Biochemist: The target is a single-stranded DNA-binding protein from Nitrospirota.

Target sequence: MLQVADLVSHPEQYNRQVVVVVGQVADLQTATNRRGKSFYGFLLKDTNGAVKVIGKGKTLVQNGENIVVEGKFSRLRRTGRAIIYNEIQARRILSLDRFSSELIG

Starting nanobody, numbered sequentially along the chain: QVQLQESGGGLVEAGGSLRLSCLGSGLTSSLIIMGWFRQAPGKEREFVASILLSGSYINYADSVKGRFTISRDNAKNTVYLQMSSLKPEDTAVYYCAGLGFDEPPVWGQGTQVTVSS

Folding the sequences together gives this model.
């Protein structure tokens, strides 16, 4: 399990690998394309850095939430004419805050 | 599959200390977060403490902050709960739990802690 700073400091080391990273959600944005498919994006932050996270579908995360993200890391990804640096394509997300609130009963 | 087993419960006087252990076995690498919950007679199970596999992102319930310390030993696949300044209201069955991606939580069988006044 990595810190966000590990990715930002050594992006070539983790390029194109599946990573598991802990951090806090910031700047959550959601979108729907013209075919009605939902997408989300946010920054995953810790004390020393931030990486972008994108995913398909709807997400239940909220700004300020502490999470663990599993996904494929790209140091650099070309999309049309744009270049996106240090991005995780999320596969799975676990909410750390929900552990304390959803296992009661 | 993962199995969790608690140990270290017992009878202790108020103001005393006790250390609980949670031993993981099986596919423990699938767990991301582990923690402790407790259930007193006639009450709902409540959260006590949690810790990431990385050893970061430690959380405590307000009722135990400053008195309880969660820690882990990765080499032993074990999570600990050090309990200090114990009060009668800490009397409960203490359960270890673990959670990974897209899986139901794993629970231990529980260990009884009884704090006498």
């Amino acid at each position: 399990m990595l810190q966000v700073a590990d990715l930002v400091s050594h992006p070539e080391q983790y390029n194109r690998q599946v990573v598991v990273v802990v951090g806090q959600v910031a700047d959550l944005q959601t979108a729907t394309n013209r075919r009605g498919k939902s997408f989300y994006g946010f920054l995953l932050k810790d004390t020393n850095g931030a990486v972008k996270v994108i995913g398909k579908g709807k997400t239940l995360v909220q700004n300020g939430e502490n999470i663990v993200v599993e996904g494929k890391f790209s140091r650099l990804r070309r999309t049309g004419r744009a270049i996106i640096y240090n991005e995780i394509q999320a596969r799975r997300i676990l909410s750390l805050d929900r552990f304390s609130s959803e296992l009661i009963g | 599959q993962v199995q969790l087993q608690e140990s270290g419960g017992g009878l202790v006087e108020a103001g005393g200390s006790l250390r609980l252990s949670c031993l993981g076995s099986g596919l423990t690498s699938s767990l991301i977060i582990m923690g402790w919950f407790r259930q007193a007679p006639g009450k709902e199970r409540e959260f006590v403490a949690s810790i990431l596999l990385s050893g970061s992102y430690i959380n405590y319930a307000d009722s135990v902050k400053g008195r309880f310390t969660i820690s882990r030993d990765n080499a032993k696949n074990t999570v600990y709960l050090q309990m200090s300044s114990l009060k009668p209201e800490d009397t409960a069955v203490y359960y270890c739990a673990g959670l990974g991606f897209d899986e139901p939580p794993v629970w231990g069988q529980g260990t009884q802690v009884t704090v006498s006044s």

Nothing here is measured: the structures and all effects on binding are computed predictions.

How does the P104I substitution, in CDR3, alter the interaction between binder and target?

Structural biologist: The predicted interaction is enhanced, so this becomes the working design. Neither proline nor isoleucine keeps a steady hold on the target, but binder Ala97 now reaches target Phe99. Removing the rigid proline may let the loop settle differently, an indirect effect.

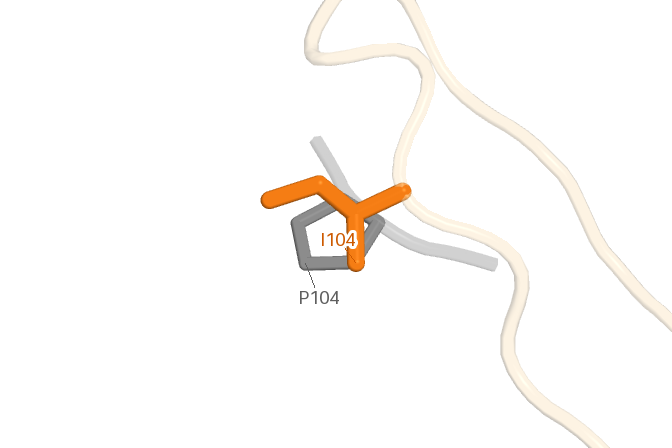
P104I, with no target residue near enough to draw; close-ups show the old side chain in gray, the new in orange and target residues in blue. Here and below, any dashes link polar atoms that lie close in one sampled model; a bond that most other predictions lack is treated as absent in the text.

Biochemist: If L99I goes into CDR3, is the complex more or less stable?

Structural biologist: About equally stable in the prediction, so we keep leucine. Both isomers lie against target Leu94 and Phe99, and isoleucine adds Leu103. Meanwhile, binder Arg45 loses its hydrogen bonds to the target's C-terminal backbone, so gains and losses may cancel.

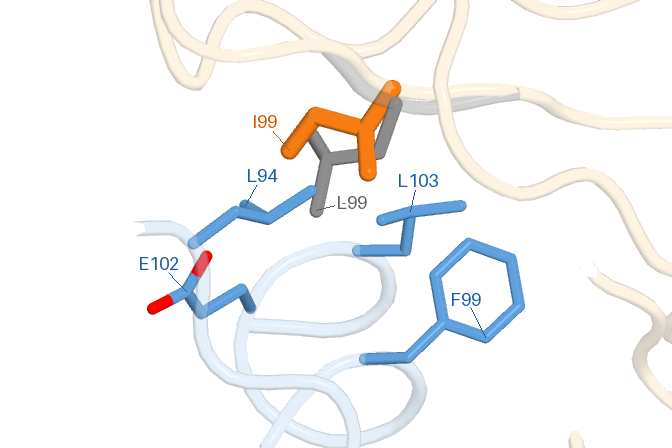
L99I beside target Leu94, Phe99, Glu102 and Leu103.

Biochemist: Is the I33Y/S56E candidate, altered in CDR1 and CDR2, a stronger or weaker binder than the working design?

Structural biologist: Much weaker, by prediction, and it is dropped. Tyr33 meets target Leu96 and Phe99 as isoleucine does, and Glu56 forms a hydrogen bond to target Gln3, which serine only grazes. However, binder Ala97 loses target Phe99. The bulky ring may disturb the fit there, though this pair cannot separate the two substitutions.

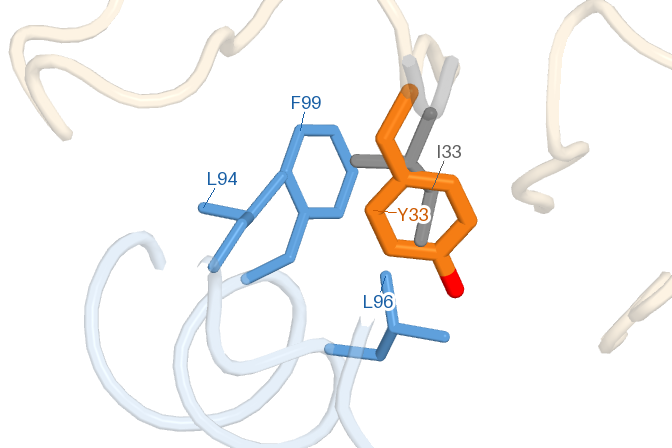
I33Y with target Leu94, Leu96 and Phe99.

Biochemist: Is complex formation favoured or disfavoured by I32L, in CDR1?

Structural biologist: Neither; predicted formation is essentially unaffected, and isoleucine stays. Leucine keeps the contacts with target Val68 and Leu94 and adds Met1, while binder Glu44 and Arg45 loosen their hold on target Gly105. This hydrophobic patch seems to accept either branching pattern.

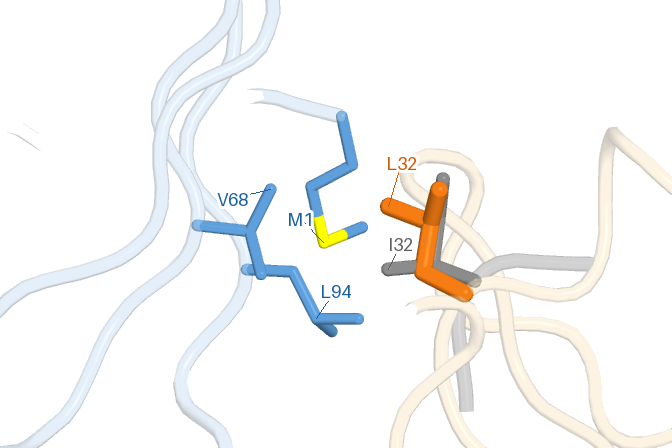
I32L among target Met1, Val68 and Leu94.

Biochemist: Does F101Y, in CDR3, strengthen binding?

Structural biologist: No, predicted binding gets weaker, so phenylalanine remains. Both rings rest on target Val68, Glu70, Arg92, Ile93 and Leu94, largely a strand surface. With tyrosine, binder Ile33 loses target Leu96 and binder Leu52 loses target Met1, although binder Tyr57 gains target Val22. The added hydroxyl may be costly to bury, or may nudge the binder out of place.

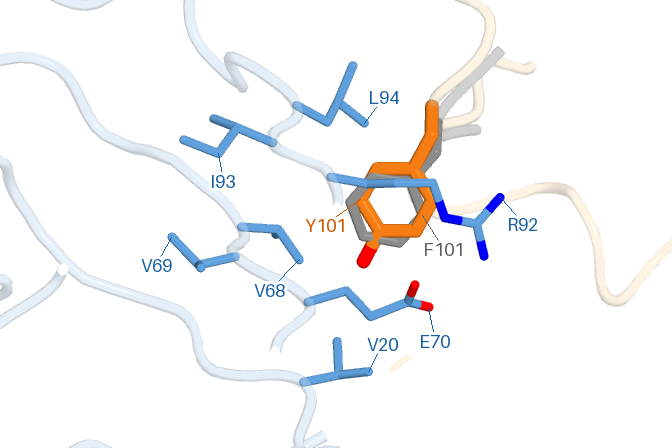
F101Y against target Val20, Val68, Glu70, Arg92, Ile93 and Leu94.

Biochemist: How is the thermodynamic favourability of binding affected by G98W, near the base of CDR3?

Structural biologist: It is predicted to fall sharply, and we keep glycine. Gly98 only brushes target Phe99, yet the much larger tryptophan finds no lasting target contact, and neighbouring binder Ala97 loses that same ring. I infer that the loop has no room for such bulk and must rearrange.

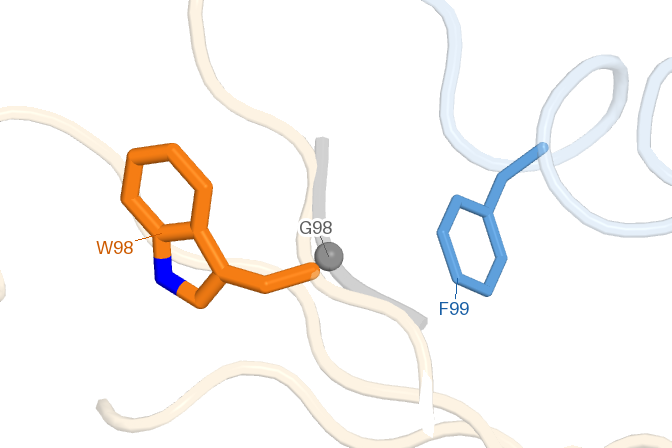
G98W near target Phe99.

Biochemist: What does A97Y, next door, do to the interaction?

Structural biologist: The modelled interaction is greatly diminished, so alanine stays. Tyrosine keeps target Phe99 and adds Leu103, but binder Phe37 loses target Phe99 and binder Ile33 loses target Leu96. The new ring probably crowds the space that receives the target's Phe99 helix, gaining its own contact at its neighbours' expense.

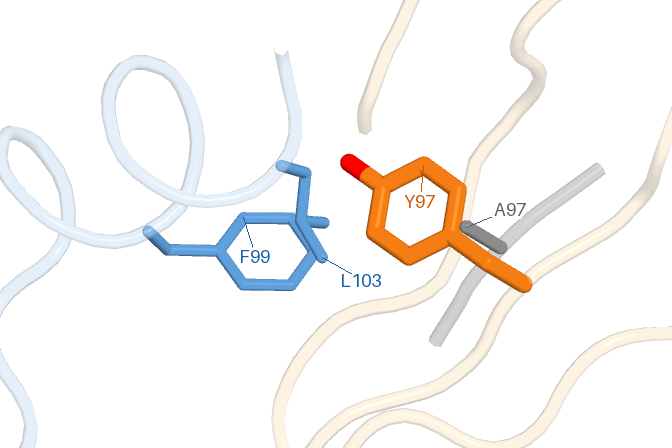
A97Y with target Phe99 and Leu103.

Biochemist: With F101E/E103D in CDR3, would the complex be more or less stable?

Structural biologist: Far less stable, according to the prediction, and neither is kept. Glu101 gives up the ring's broad footprint and merely skims target Arg92. The shorter Asp103 loses the salt bridge that binder Glu103 makes with target Arg98. Replacing an aromatic ring with a charge beside target Val68 and Leu94 is the likelier cause, but both substitutions remove something.

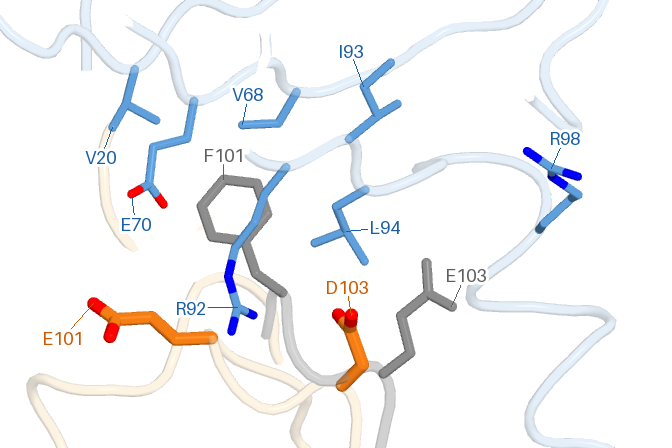
F101E/E103D with target Val20, Val68, Glu70, Arg92, Ile93, Leu94 and Arg98.

Biochemist: Is the I32R candidate a stronger or weaker binder than the working design?

Structural biologist: It is predicted to be weaker and is set aside. Arginine touches target Met1 and Leu94 but lets go of Val68, and binder Tyr57 loses its hydrogen bond to target Asn66. Since leucine is tolerated here, the trouble is probably a long, charged side chain on a greasy patch with no salt bridge to compensate.

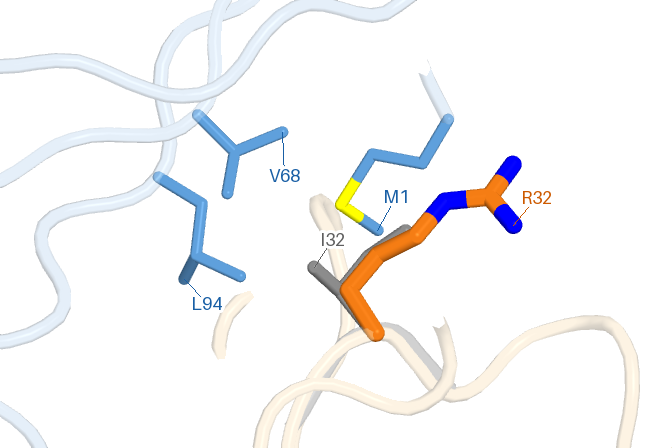
I32R beside target Met1, Val68 and Leu94.

Biochemist: Does Y57F, in CDR2, favour or disfavour complex formation?

Structural biologist: Neither, in the model, so tyrosine remains. Phenylalanine still leans on target Asn66 and Leu96 but lacks the hydrogen bonds to Asn66 and Asp97. Those bonds seem worth little, perhaps because water can serve the same groups.

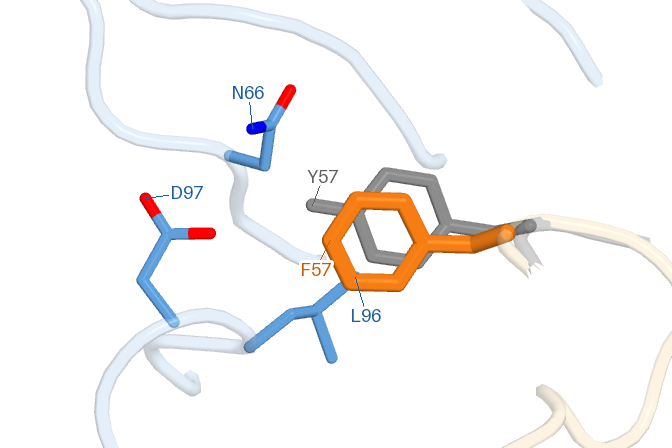
Y57F with target Asn66, Leu96 and Asp97.

Biochemist: Does L53R/E103G, spanning CDR2 and CDR3, strengthen binding?

Structural biologist: No, predicted binding stays about the same, and the working design is unchanged. Binder position 53 has no steady target contact with either side chain. Gly103 forfeits the salt bridge to target Arg98, which therefore looks dispensable, unless Arg53 compensates indirectly. That also points toward Phe101 as the important loss in F101E/E103D.

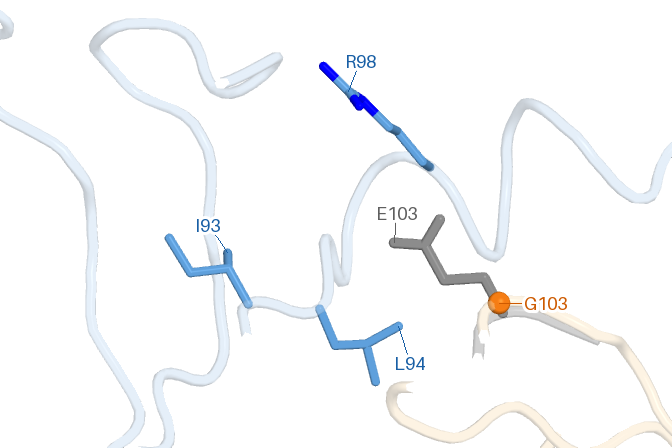
E103G near target Ile93, Leu94 and Arg98.

Biochemist: What happens to the thermodynamic favourability of binding with M34T, in CDR1?

Structural biologist: The computed favourability goes up, and this candidate becomes the working design. Threonine, like methionine, makes only glancing contact with target Phe99. Elsewhere, binder Phe37 gains target Ser100 and binder Leu99 gains target Glu102 and Leu103, while binder Arg45 loses its hydrogen bonds to the target backbone. Position 34 usually faces the nanobody's core, so a smaller residue may let the helix seat more snugly.

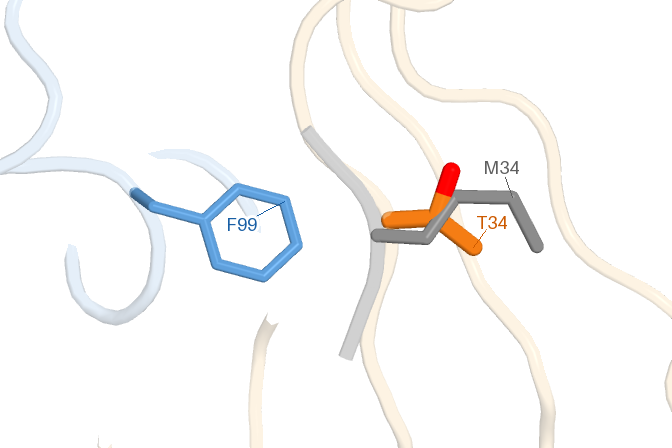
M34T near target Phe99.

Biochemist: How does G98A alter the interaction?

Structural biologist: The predicted interaction is diminished, so glycine stays. Alanine likewise just grazes target Phe99. Binder Arg45 regains a hydrogen bond to the backbone of target Leu103, but binder Leu99 loses target Glu102 and Leu103. With a methyl costing something and tryptophan much more, this position probably needs glycine's small size or backbone freedom.

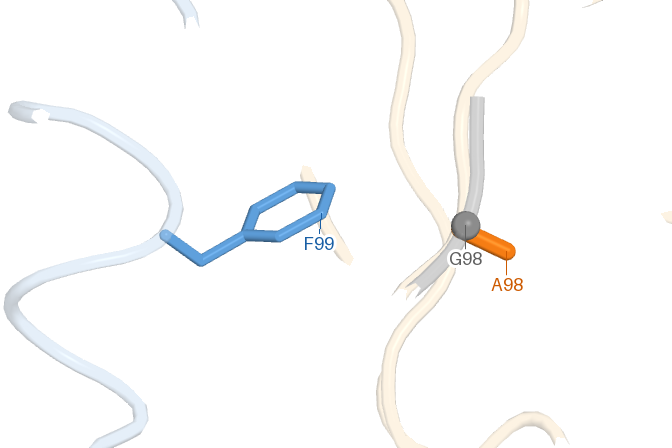
G98A near target Phe99.

Biochemist: If S54D/E103H goes into CDR2 and CDR3, is the complex more or less stable?

Structural biologist: More stable, as modelled, and both substitutions enter the working design. Asp54 touches target Met1 just as serine does. Binder Glu103, which by now sits near the like-charged target Glu102, gives way to a histidine that hydrogen-bonds to Glu102 and the backbone of target Ile93, and rests against target Leu94. Trading repulsion for complementary contacts plausibly explains the gain, though neither substitution is tested alone.

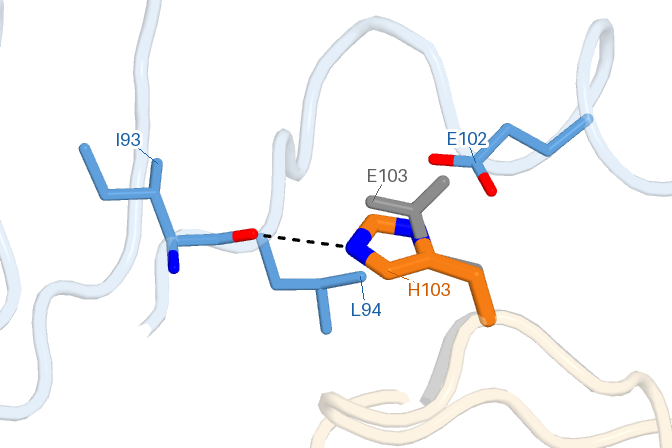
E103H with target Ile93, Leu94 and Glu102.

Biochemist: Is the S56E/Y57V candidate, with both substitutions in CDR2, a stronger or weaker binder?

Structural biologist: Neither; it is predicted to be on par with the working design and is not adopted. Glu56 loses the hydrogen bond that serine now makes to target Gln3, and Val57 withdraws from target Asn66, Leu96 and Asp97. Binder Ile58 picks up target Leu96 and binder Ile33 gains target Leu94, perhaps compensating. Tolerance of Glu56 here also casts suspicion on the tyrosine in I33Y/S56E.

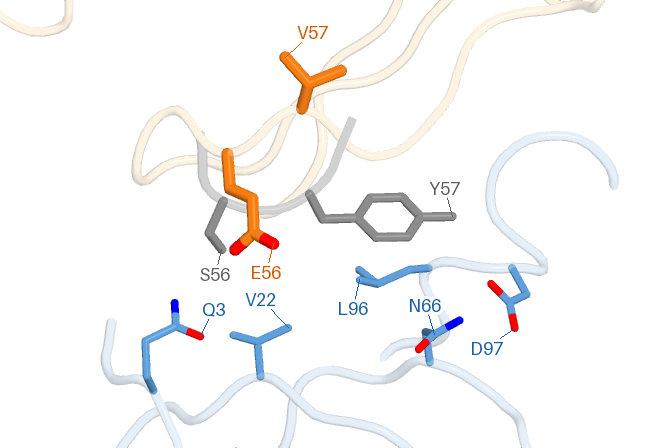
S56E/Y57V with target Gln3, Val22, Asn66, Leu96 and Asp97.

Biochemist: Is complex formation favoured or disfavoured by I33T?

Structural biologist: Neither, by prediction, so isoleucine remains. Threonine loses target Leu96 but holds Phe99, and binder Tyr57 recovers its hydrogen bond to target Asn66. A smaller beta-branched side chain apparently supports the Phe99 ring well enough.

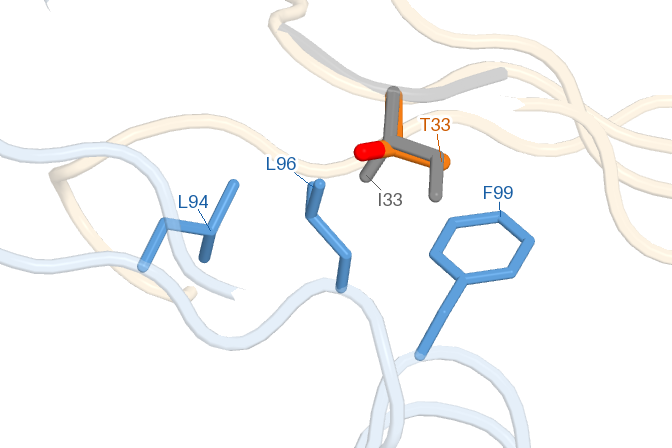
I33T beside target Leu94, Leu96 and Phe99.

Biochemist: Does S50A, in CDR2, strengthen binding?

Structural biologist: No, computed binding hardly moves, and we keep serine. Both small residues sit against target Phe99, and no other contact changes, so the hydroxyl seems unnecessary.

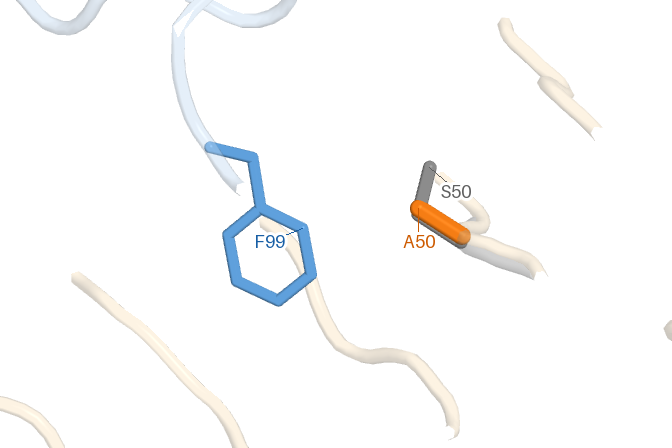
S50A against target Phe99.

Biochemist: How does I33G affect the thermodynamic favourability of binding?

Structural biologist: It drops steeply in the prediction, and the candidate is rejected. Glycine loses target Leu96 and scarcely reaches Phe99. Binder Phe47 also loses target Phe99, and binder Trp107 loses target Ile104; small gains at binder Tyr57 and Ala97 do not make up for it. Given that threonine suffices, removing the whole side chain probably leaves a gap beside the ring or loosens CDR1.

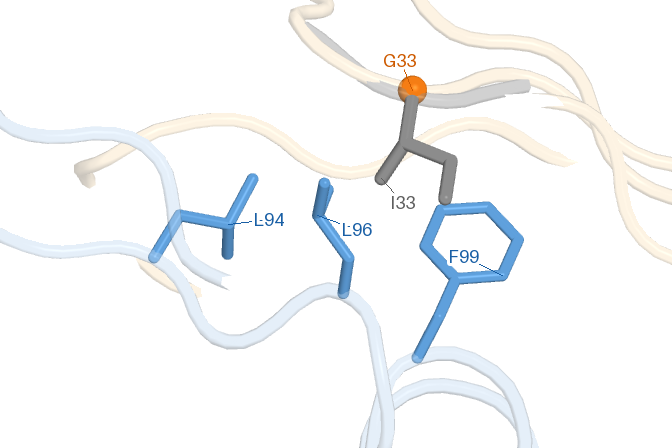
I33G with target Leu94, Leu96 and Phe99.

Biochemist: Which design comes out best overall?

Structural biologist: The one carrying M34T/S54D/E103H/P104I. It is predicted to bind far better than the starting nanobody, with a confidently modelled interface.

Its sequence is: QVQLQESGGGLVEAGGSLRLSCLGSGLTSSLIITGWFRQAPGKEREFVASILLDGSYINYADSVKGRFTISRDNAKNTVYLQMSSLKPEDTAVYYCAGLGFDHIPVWGQGTQVTVSS

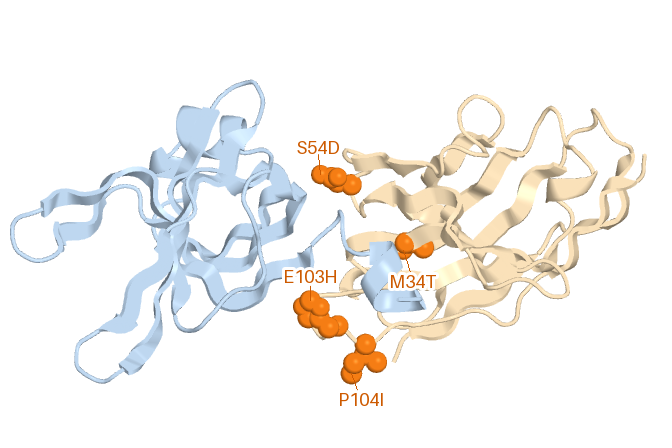
The final complex, with the target pale blue, the binder pale orange and side chains that differ from the start as orange spheres.

Biochemist: So what does this target want from a binder?

Structural biologist: The predictions favour a close hydrophobic fit over two adjoining surfaces. One is the target helix bearing Phe99, Leu103 and Ile104, cradled by binder Ile33, Phe37, Phe47, Leu99 and Trp107. Position 33 suits a moderate, branched side chain, isoleucine or threonine, and position 99 takes leucine or isoleucine. Nearby, small residues are preferred: Thr34, Ala97, Gly98, and serine or alanine at 50.

The other is the target's strand surface around Val68 and Leu94, which favours phenylalanine at binder position 101 and isoleucine or leucine at 32. Binder Leu52 extends the cover to target Met1, Val22 and Leu96. Histidine at binder position 103, seen only with Asp54, appears to link strand and helix, and isoleucine beats proline at 104, probably through loop shape. Binder positions 56 and 57 look forgiving.

The predictions argue against bulk at binder positions 97 and 98, glycine and probably tyrosine at 33, arginine at 32, and a hydroxyl or, most likely, a charge at 101. An added contact is a poor bargain when it unseats the residues around target Phe99.